# Designing a nanobody against 6-carboxy-5,6,7,8-tetrahydropterin synthase

Our target is bacterial 6-carboxy-5,6,7,8-tetrahydropterin synthase: MSLSTTSEIRVTRVVDFCAAHRYHSDALSEEENARLFGKCHRPHGHGHNYRLEVTVGGPVDPITGMVINLADLDRILREQVIDQLDHSFLNHDIDHFAAVVPTTENIVLWLVDMLEPVLGAIGVSLRHLRLHESDTLFAEVEL

Our starting nanobody, numbered sequentially rather than by an antibody scheme, is: QVQLQESGGGLVQAGGSLRLSCAASGNILSGRSVGWYRQAPGKEREFVAAILGNGNTVYADSVKGRFTISRDNAKNTVYLQMNSLKPEDTAVYYCASYRSGYWGQGTQVTVSS

Folding the sequences together gives this model.
Amino acid sequence: MSLSTTSEIRVTRVVDFCAAHRYHSDALSEEENARLFGKCHRPHGHGHNYRLEVTVGGPVDPITGMVINLADLDRILREQVIDQLDHSFLNHDIDHFAAVVPTTENIVLWLVDMLEPVLGAIGVSLRHLRLHESDTLFAEVEL
Amino acid sequence: QVQLQESGGGLVQAGGSLRLSCAASGNILSGRSVGWYRQAPGKEREFVAAILGNGNTVYADSVKGRFTISRDNAKNTVYLQMNSLKPEDTAVYYCASYRSGYWGQGTQVTVSS
């Protein structure tokens, strides 16, 4: 059995970054914030070494043999993810997270928002993101 | 529930211009990436242009230099200025926020030769 050039193949690239954040919502009382977020609510923040798995999909180009040029994917991830998030305090450095609690889930949704149009502009689809907050905790989305 | 409303489509001769608008209720577009897509009859929906949450813009190669996307935060509206239109630009144009499931009805753009 041979694969058709019209079949979708997925390629995953992994990148790492570190960031700090704090969990707080203006929609909650201080008691509610402290109860719901616990130690994540401490006022000076805390940080994680994040690992992001980015999966794109598309047909294999019959001339180049690639779904995407990996140098282009690496540049996109550097510009849209690393340059914005690495060594940042999310609540203060990313305008979106001044108002949206920077949970692992919300960071994944923000990443979809930042990556999907750039990947779409070069003709590939974002299919899956998985963001590890630690070795044992991740959030993910299938697209 | 997010509602996006496209407007500004119509019939135009090749070489002409149109400006599409994508408006939303409330301030739901601030800080979000907003994109334009298009779909011609019998073809798959394709990416046209986007303005990212950080203000950067992205264009498909087929429209670079002819189309300009912009945002007016005060009006909670994203615009697509389309210049030097060609018959192959004929399609229904949709705006979308980059969360799944929120597409308007679209606005028809027809470019006659």

Every structure and binding outcome here is a computational prediction, not a measurement.

Step 1. We begin with L52I in CDR2, which is predicted to weaken binding. The binder's Leu52 rests against the target's Met114 and Pro117, whereas the isoleucine variant cannot be placed reliably. Both side chains are hydrophobic and equal in size, so branching nearer the backbone may be the problem. The starting design remains the parent sequence.

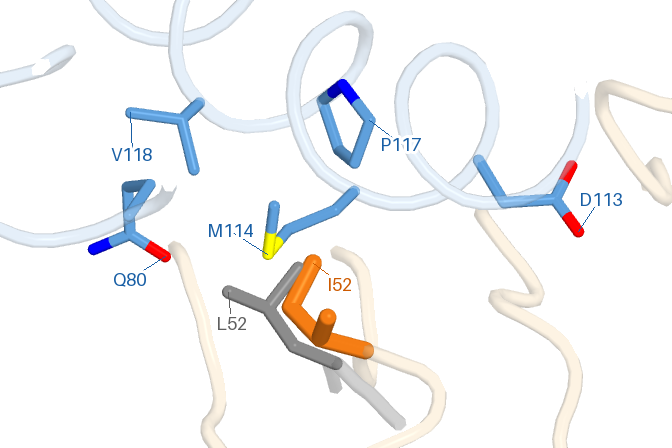
L52I is shown near target Asp113, Met114, Pro117 and Val118, with the old side chain gray, the new one orange and target residues blue. In every panel, a dashed line is a polar contact in that particular model; the text counts only contacts that most of the models share.

Step 2. Two CDR3 changes, Y98F and R99I, are together predicted to be beneficial. Phe98 lies against the target's Glu116 and Pro117, as tyrosine does, so the hydroxyl seems dispensable. Ile99 keeps arginine's contact with target Leu109 and adds Asp113. A compact nonpolar residue may suit this helical surface, although we cannot divide the credit. Both changes go forward.

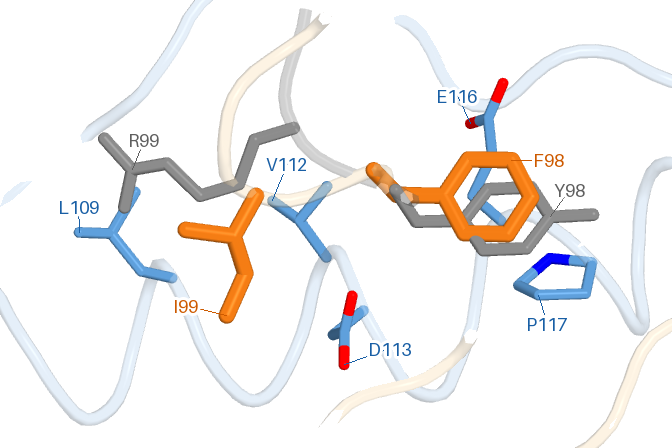
R99I and Y98F appear beside target Leu109, Val112, Asp113, Glu116 and Pro117.

Step 3. Next comes I99F, which is predicted to be neutral. The ring still meets target Leu109, and a hydrogen bond from the binder's backbone to target Asp113 replaces packing against that residue. There seems to be room for a larger hydrophobic group, but no reward. We keep Ile99.

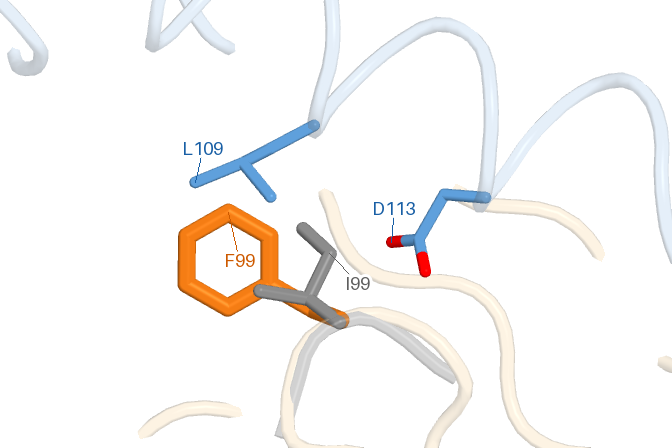
I99F is shown with target Leu109 and Asp113.

Step 4. With G53M and Y59F in CDR2, the design roughly matches the parent sequence in silico. Gly53 only grazes target Met114, while methionine reaches the target's His96, Trp110 and Asp113. Either ring at position 59 just brushes target Ala121. Added contact, then, need not improve a design, and neither change is kept.

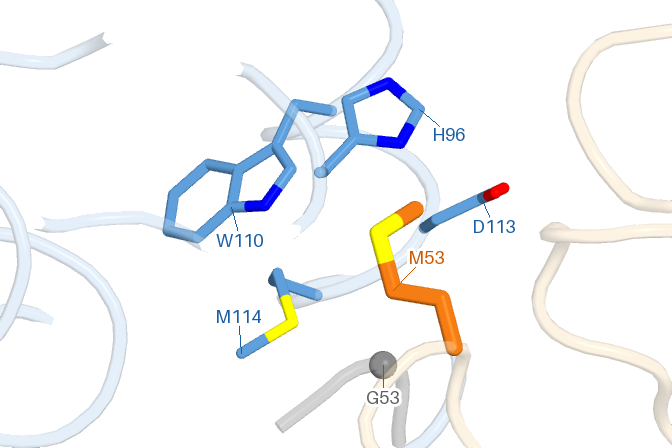
G53M is shown among target His96, Trp110, Asp113 and Met114.

Step 5. Pairing V58L in CDR2 with F98I in CDR3 is predicted to be strongly deleterious. In the parent sequence, Val58 sits on target Val118, and Phe98 on target Glu116 and Pro117. The variant has no dependable bound structure. Crowding at 58 or loss of the flat ring at 98 could be responsible, and we discard both changes.

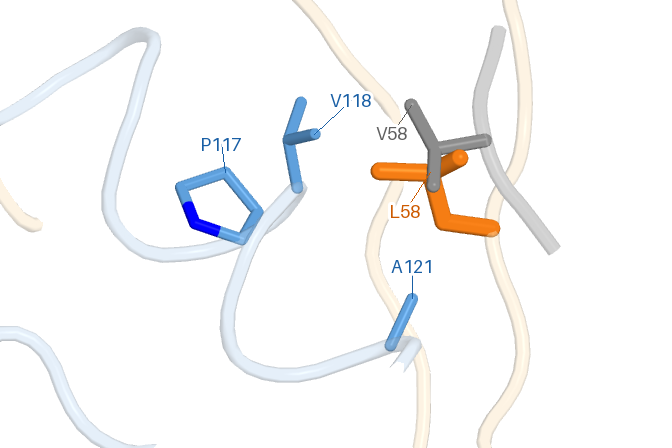
V58L appears alongside target Pro117, Val118 and Ala121.

Step 6. In CDR1, S33N is predicted to weaken binding greatly. Ser33 nestles against target Asp113, with hydrogen bonds involving the backbone and side chain of each residue. With asparagine, no convincing complex emerges. The longer side chain probably cannot fit such close quarters, so serine stays.

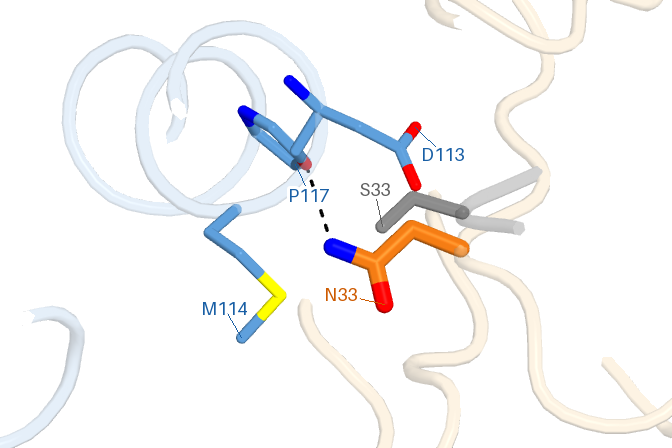
S33N is shown with target Asp113, Met114 and Pro117.

Step 7. The variant carrying S33D and G53D badly underperforms in silico. Its placement is uncertain, leaving us to reason from the parent sequence, where Ser33 bonds to target Asp113 and Gly53 lies near target Met114. New negative charges could be repelled by Asp113, and either change might contribute. Both are dropped.

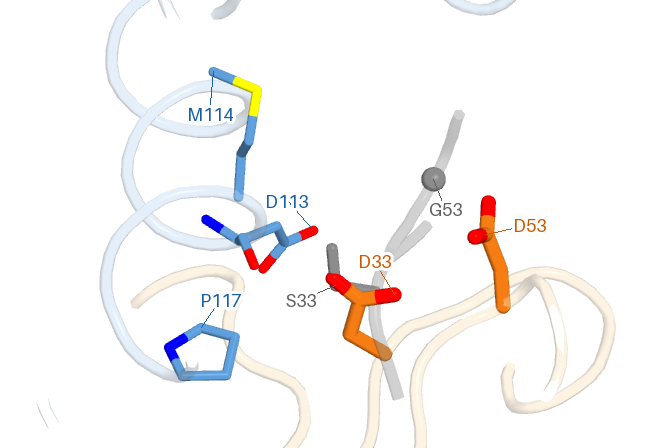
S33D and G53D appear near target Asp113, Met114 and Pro117.

Step 8. Now we combine R32Y in CDR1 with G101R in CDR3, a pair predicted to strengthen binding. Arg32 only skims the target's His96 and Asp113, while Tyr32 settles against His96. Gly101 has no consistent partner, but Arg101 forms a salt bridge with target Glu116. Ring packing and charge pairing are both plausible contributors, and both changes join the parent sequence.

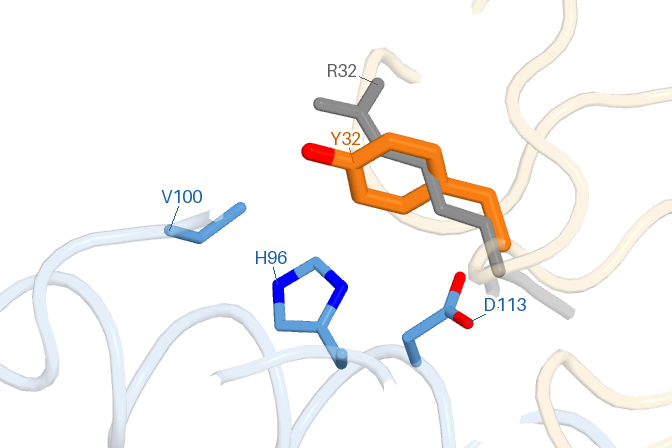
R32Y is shown beside target His96, Val100 and Asp113.

Step 9. The single change F98L is predicted to be deleterious. Leucine touches the same target residues, Glu116 and Pro117, so the contacts alone do not explain the loss. Perhaps an aromatic face covers the proline ring better than a branched chain can. We retain Phe98.

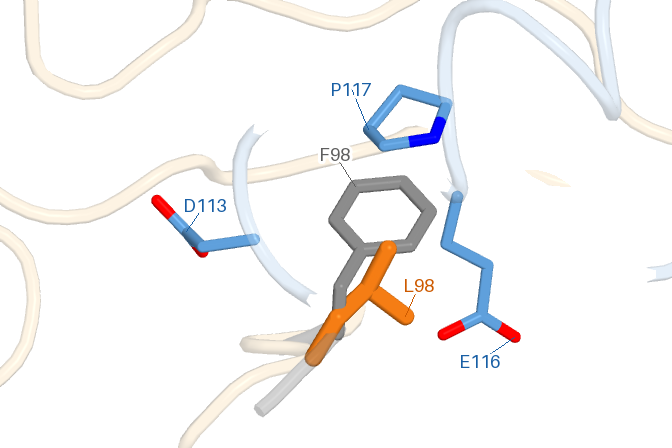
F98L appears with target Asp113, Glu116 and Pro117.

Step 10. Together, Y32F and Y59F are predicted to be neutral. Phe32 preserves the contact with target His96 and also leans on Asp113, while binder residue 59 still hardly reaches target Ala121. Neither hydroxyl appears important, and the parent sequence stands.

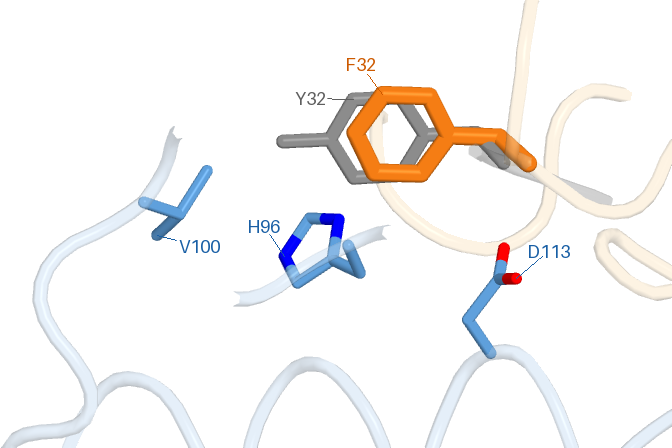
Y32F is shown near target His96, Val100 and Asp113.

Step 11. With S33H and I99N, the design underperforms in silico by a wide margin. No trustworthy arrangement replaces Ser33's hydrogen bonds to target Asp113 or Ile99's contact with target Leu109. Histidine may be too bulky, asparagine too polar for a leucine neighbour, or both. We take neither forward.

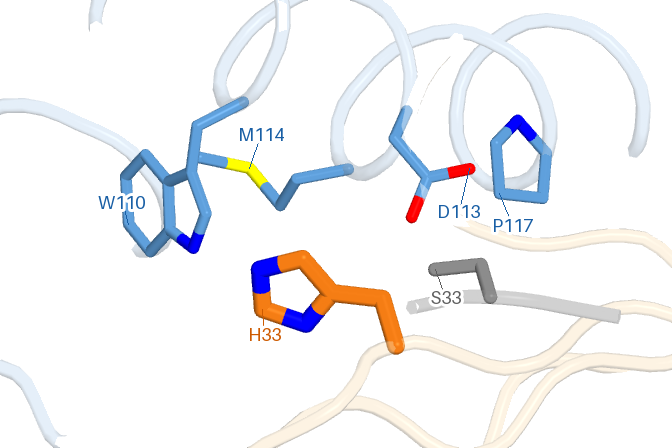
S33H appears among target Trp110, Asp113, Met114 and Pro117.

Step 12. G31L, in CDR1, is predicted to be beneficial. Glycine scarcely meets target His96, whereas Leu31 presses against it and hydrogen-bonds to it through the binder's backbone. Replacing flexible glycine may help hold the loop in a suitable shape. The gain comes even though Phe98 loses contact with target Glu116, and we keep Leu31.

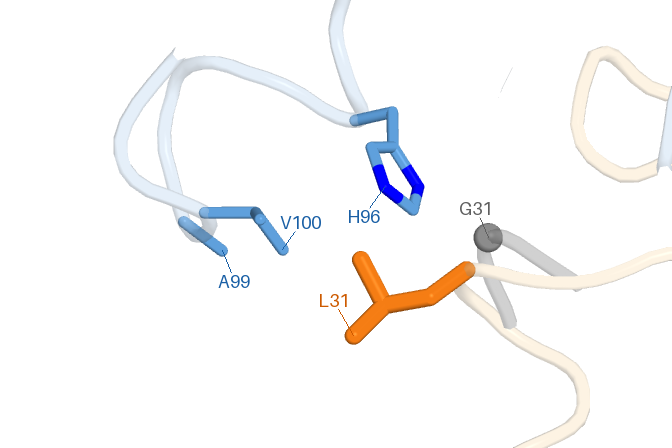
G31L is shown with target His96, Ala99 and Val100.

Step 13. We turn to S33K, which is predicted to weaken binding sharply. You might expect lysine to pair with target Asp113, serine's hydrogen-bonding partner, yet the variant finds no well-defined position on the target. Size seems to matter more than complementary charge here. Ser33 remains.

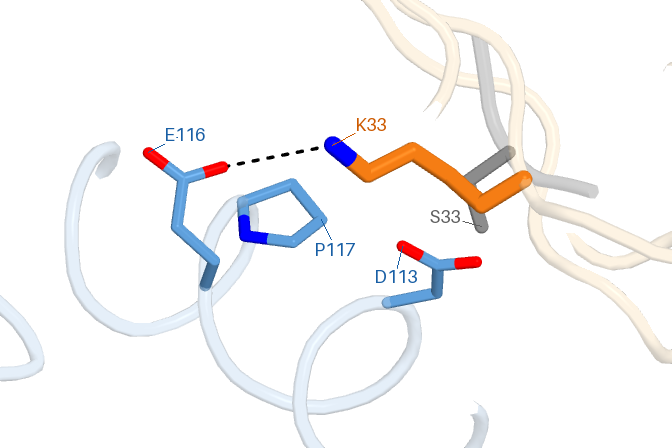
S33K appears beside target Asp113, Glu116 and Pro117.

Step 14. With I99A and S100L in CDR3, the design outperforms the parent sequence in silico. The binder's Ala99 keeps isoleucine's contacts with target Leu109 and Asp113, and its backbone gains a hydrogen bond to Asp113. Neither serine nor leucine at 100 engages the target steadily. Elsewhere, Ser33 regains packing against target Asp113, and Phe98 against target Glu116. A smaller residue 99 may let the loops seat more closely, though Leu100 could act indirectly. Both are adopted.

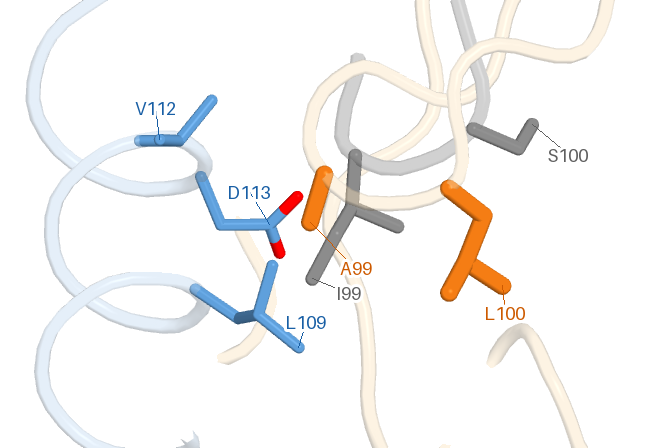
I99A and S100L are shown with target Leu109, Val112 and Asp113.

Step 15. The CDR1 change L29V is predicted to strengthen binding. Neither residue has a lasting target contact, and Ser33 actually loses the hydrogen bond between its side chain and that of target Asp113. The contacts do not explain the gain, although a shift in loop shape is possible. Val29 is carried forward.

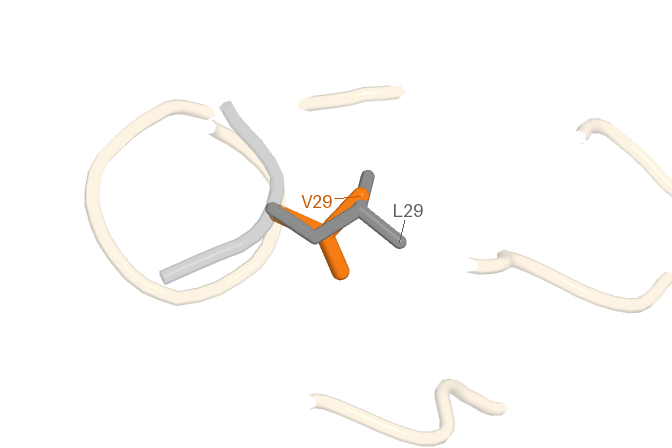
L29V is shown with no target residue close enough to draw.

Step 16. Combining N54T in CDR2 with A99N in CDR3 is predicted to be highly deleterious. Asn54 hydrogen-bonds to target Gln84, which threonine only grazes. Asn99 meets target Val112 but gives up alanine's packing against Leu109 and Asp113, along with the backbone hydrogen bond. Leu52 also loses target Met114, although Ser33 recovers its side-chain bond to Asp113. Threonine may lack the reach, and asparagine may suit the nonpolar contact poorly. Both changes are rejected.

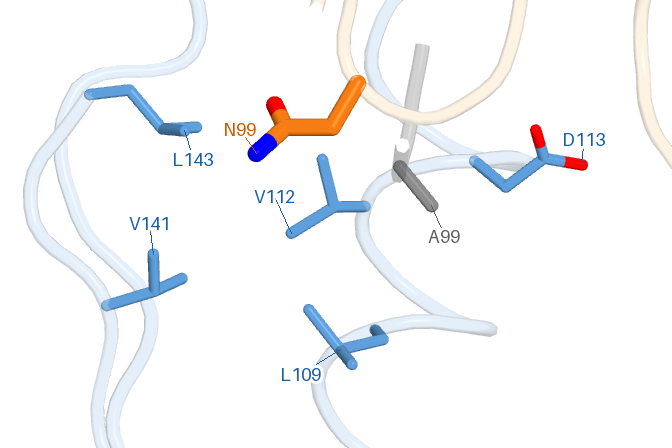
A99N appears among target Leu109, Val112, Asp113, Val141 and Leu143.

The best design is therefore the one from step 15, which far outperforms the start in silico. It carries L29V, G31L, R32Y, Y98F, R99A, S100L and G101R.

Its sequence is: QVQLQESGGGLVQAGGSLRLSCAASGNIVSLYSVGWYRQAPGKEREFVAAILGNGNTVYADSVKGRFTISRDNAKNTVYLQMNSLKPEDTAVYYCASFALRYWGQGTQVTVSS

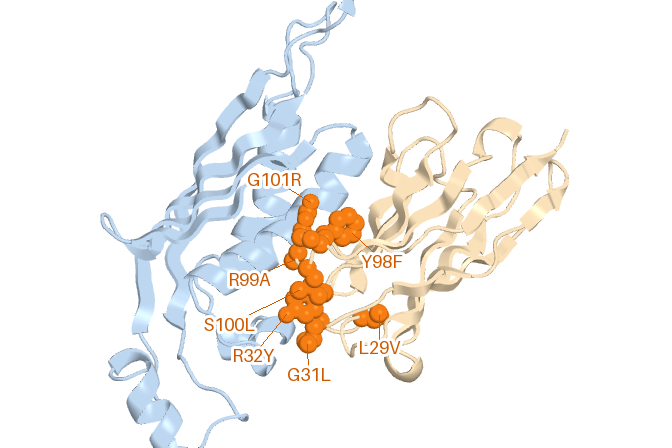
The whole final complex is shown with the target pale blue, the binder pale orange and the side chains that differ from the start as orange spheres.

So what does this target want? The predictions favor a close fit along its helical surface from Leu109 to Ala121, centred on Asp113 and Pro117. Beside Asp113 they favor serine at binder position 33 and a nonpolar residue at 99, best of all alanine accompanied by Leu100. Around Pro117 they favor a hydrophobic cover made of the binder's Phe47, Ala50, Leu52, Val58 and an aromatic residue 98.

At the edges, they favor Leu31 and a ring at 32 against target His96, Asn54 bonding to target Gln84, and Arg101 pairing with target Glu116 while resting on Leu143. Valine is preferred at 29, outside the contact surface. They argue against larger or charged residues at binder position 33, isoleucine at 52 and aliphatic replacements at 98. Asparagine at 99 also looks risky, though we see it only in combination with other changes.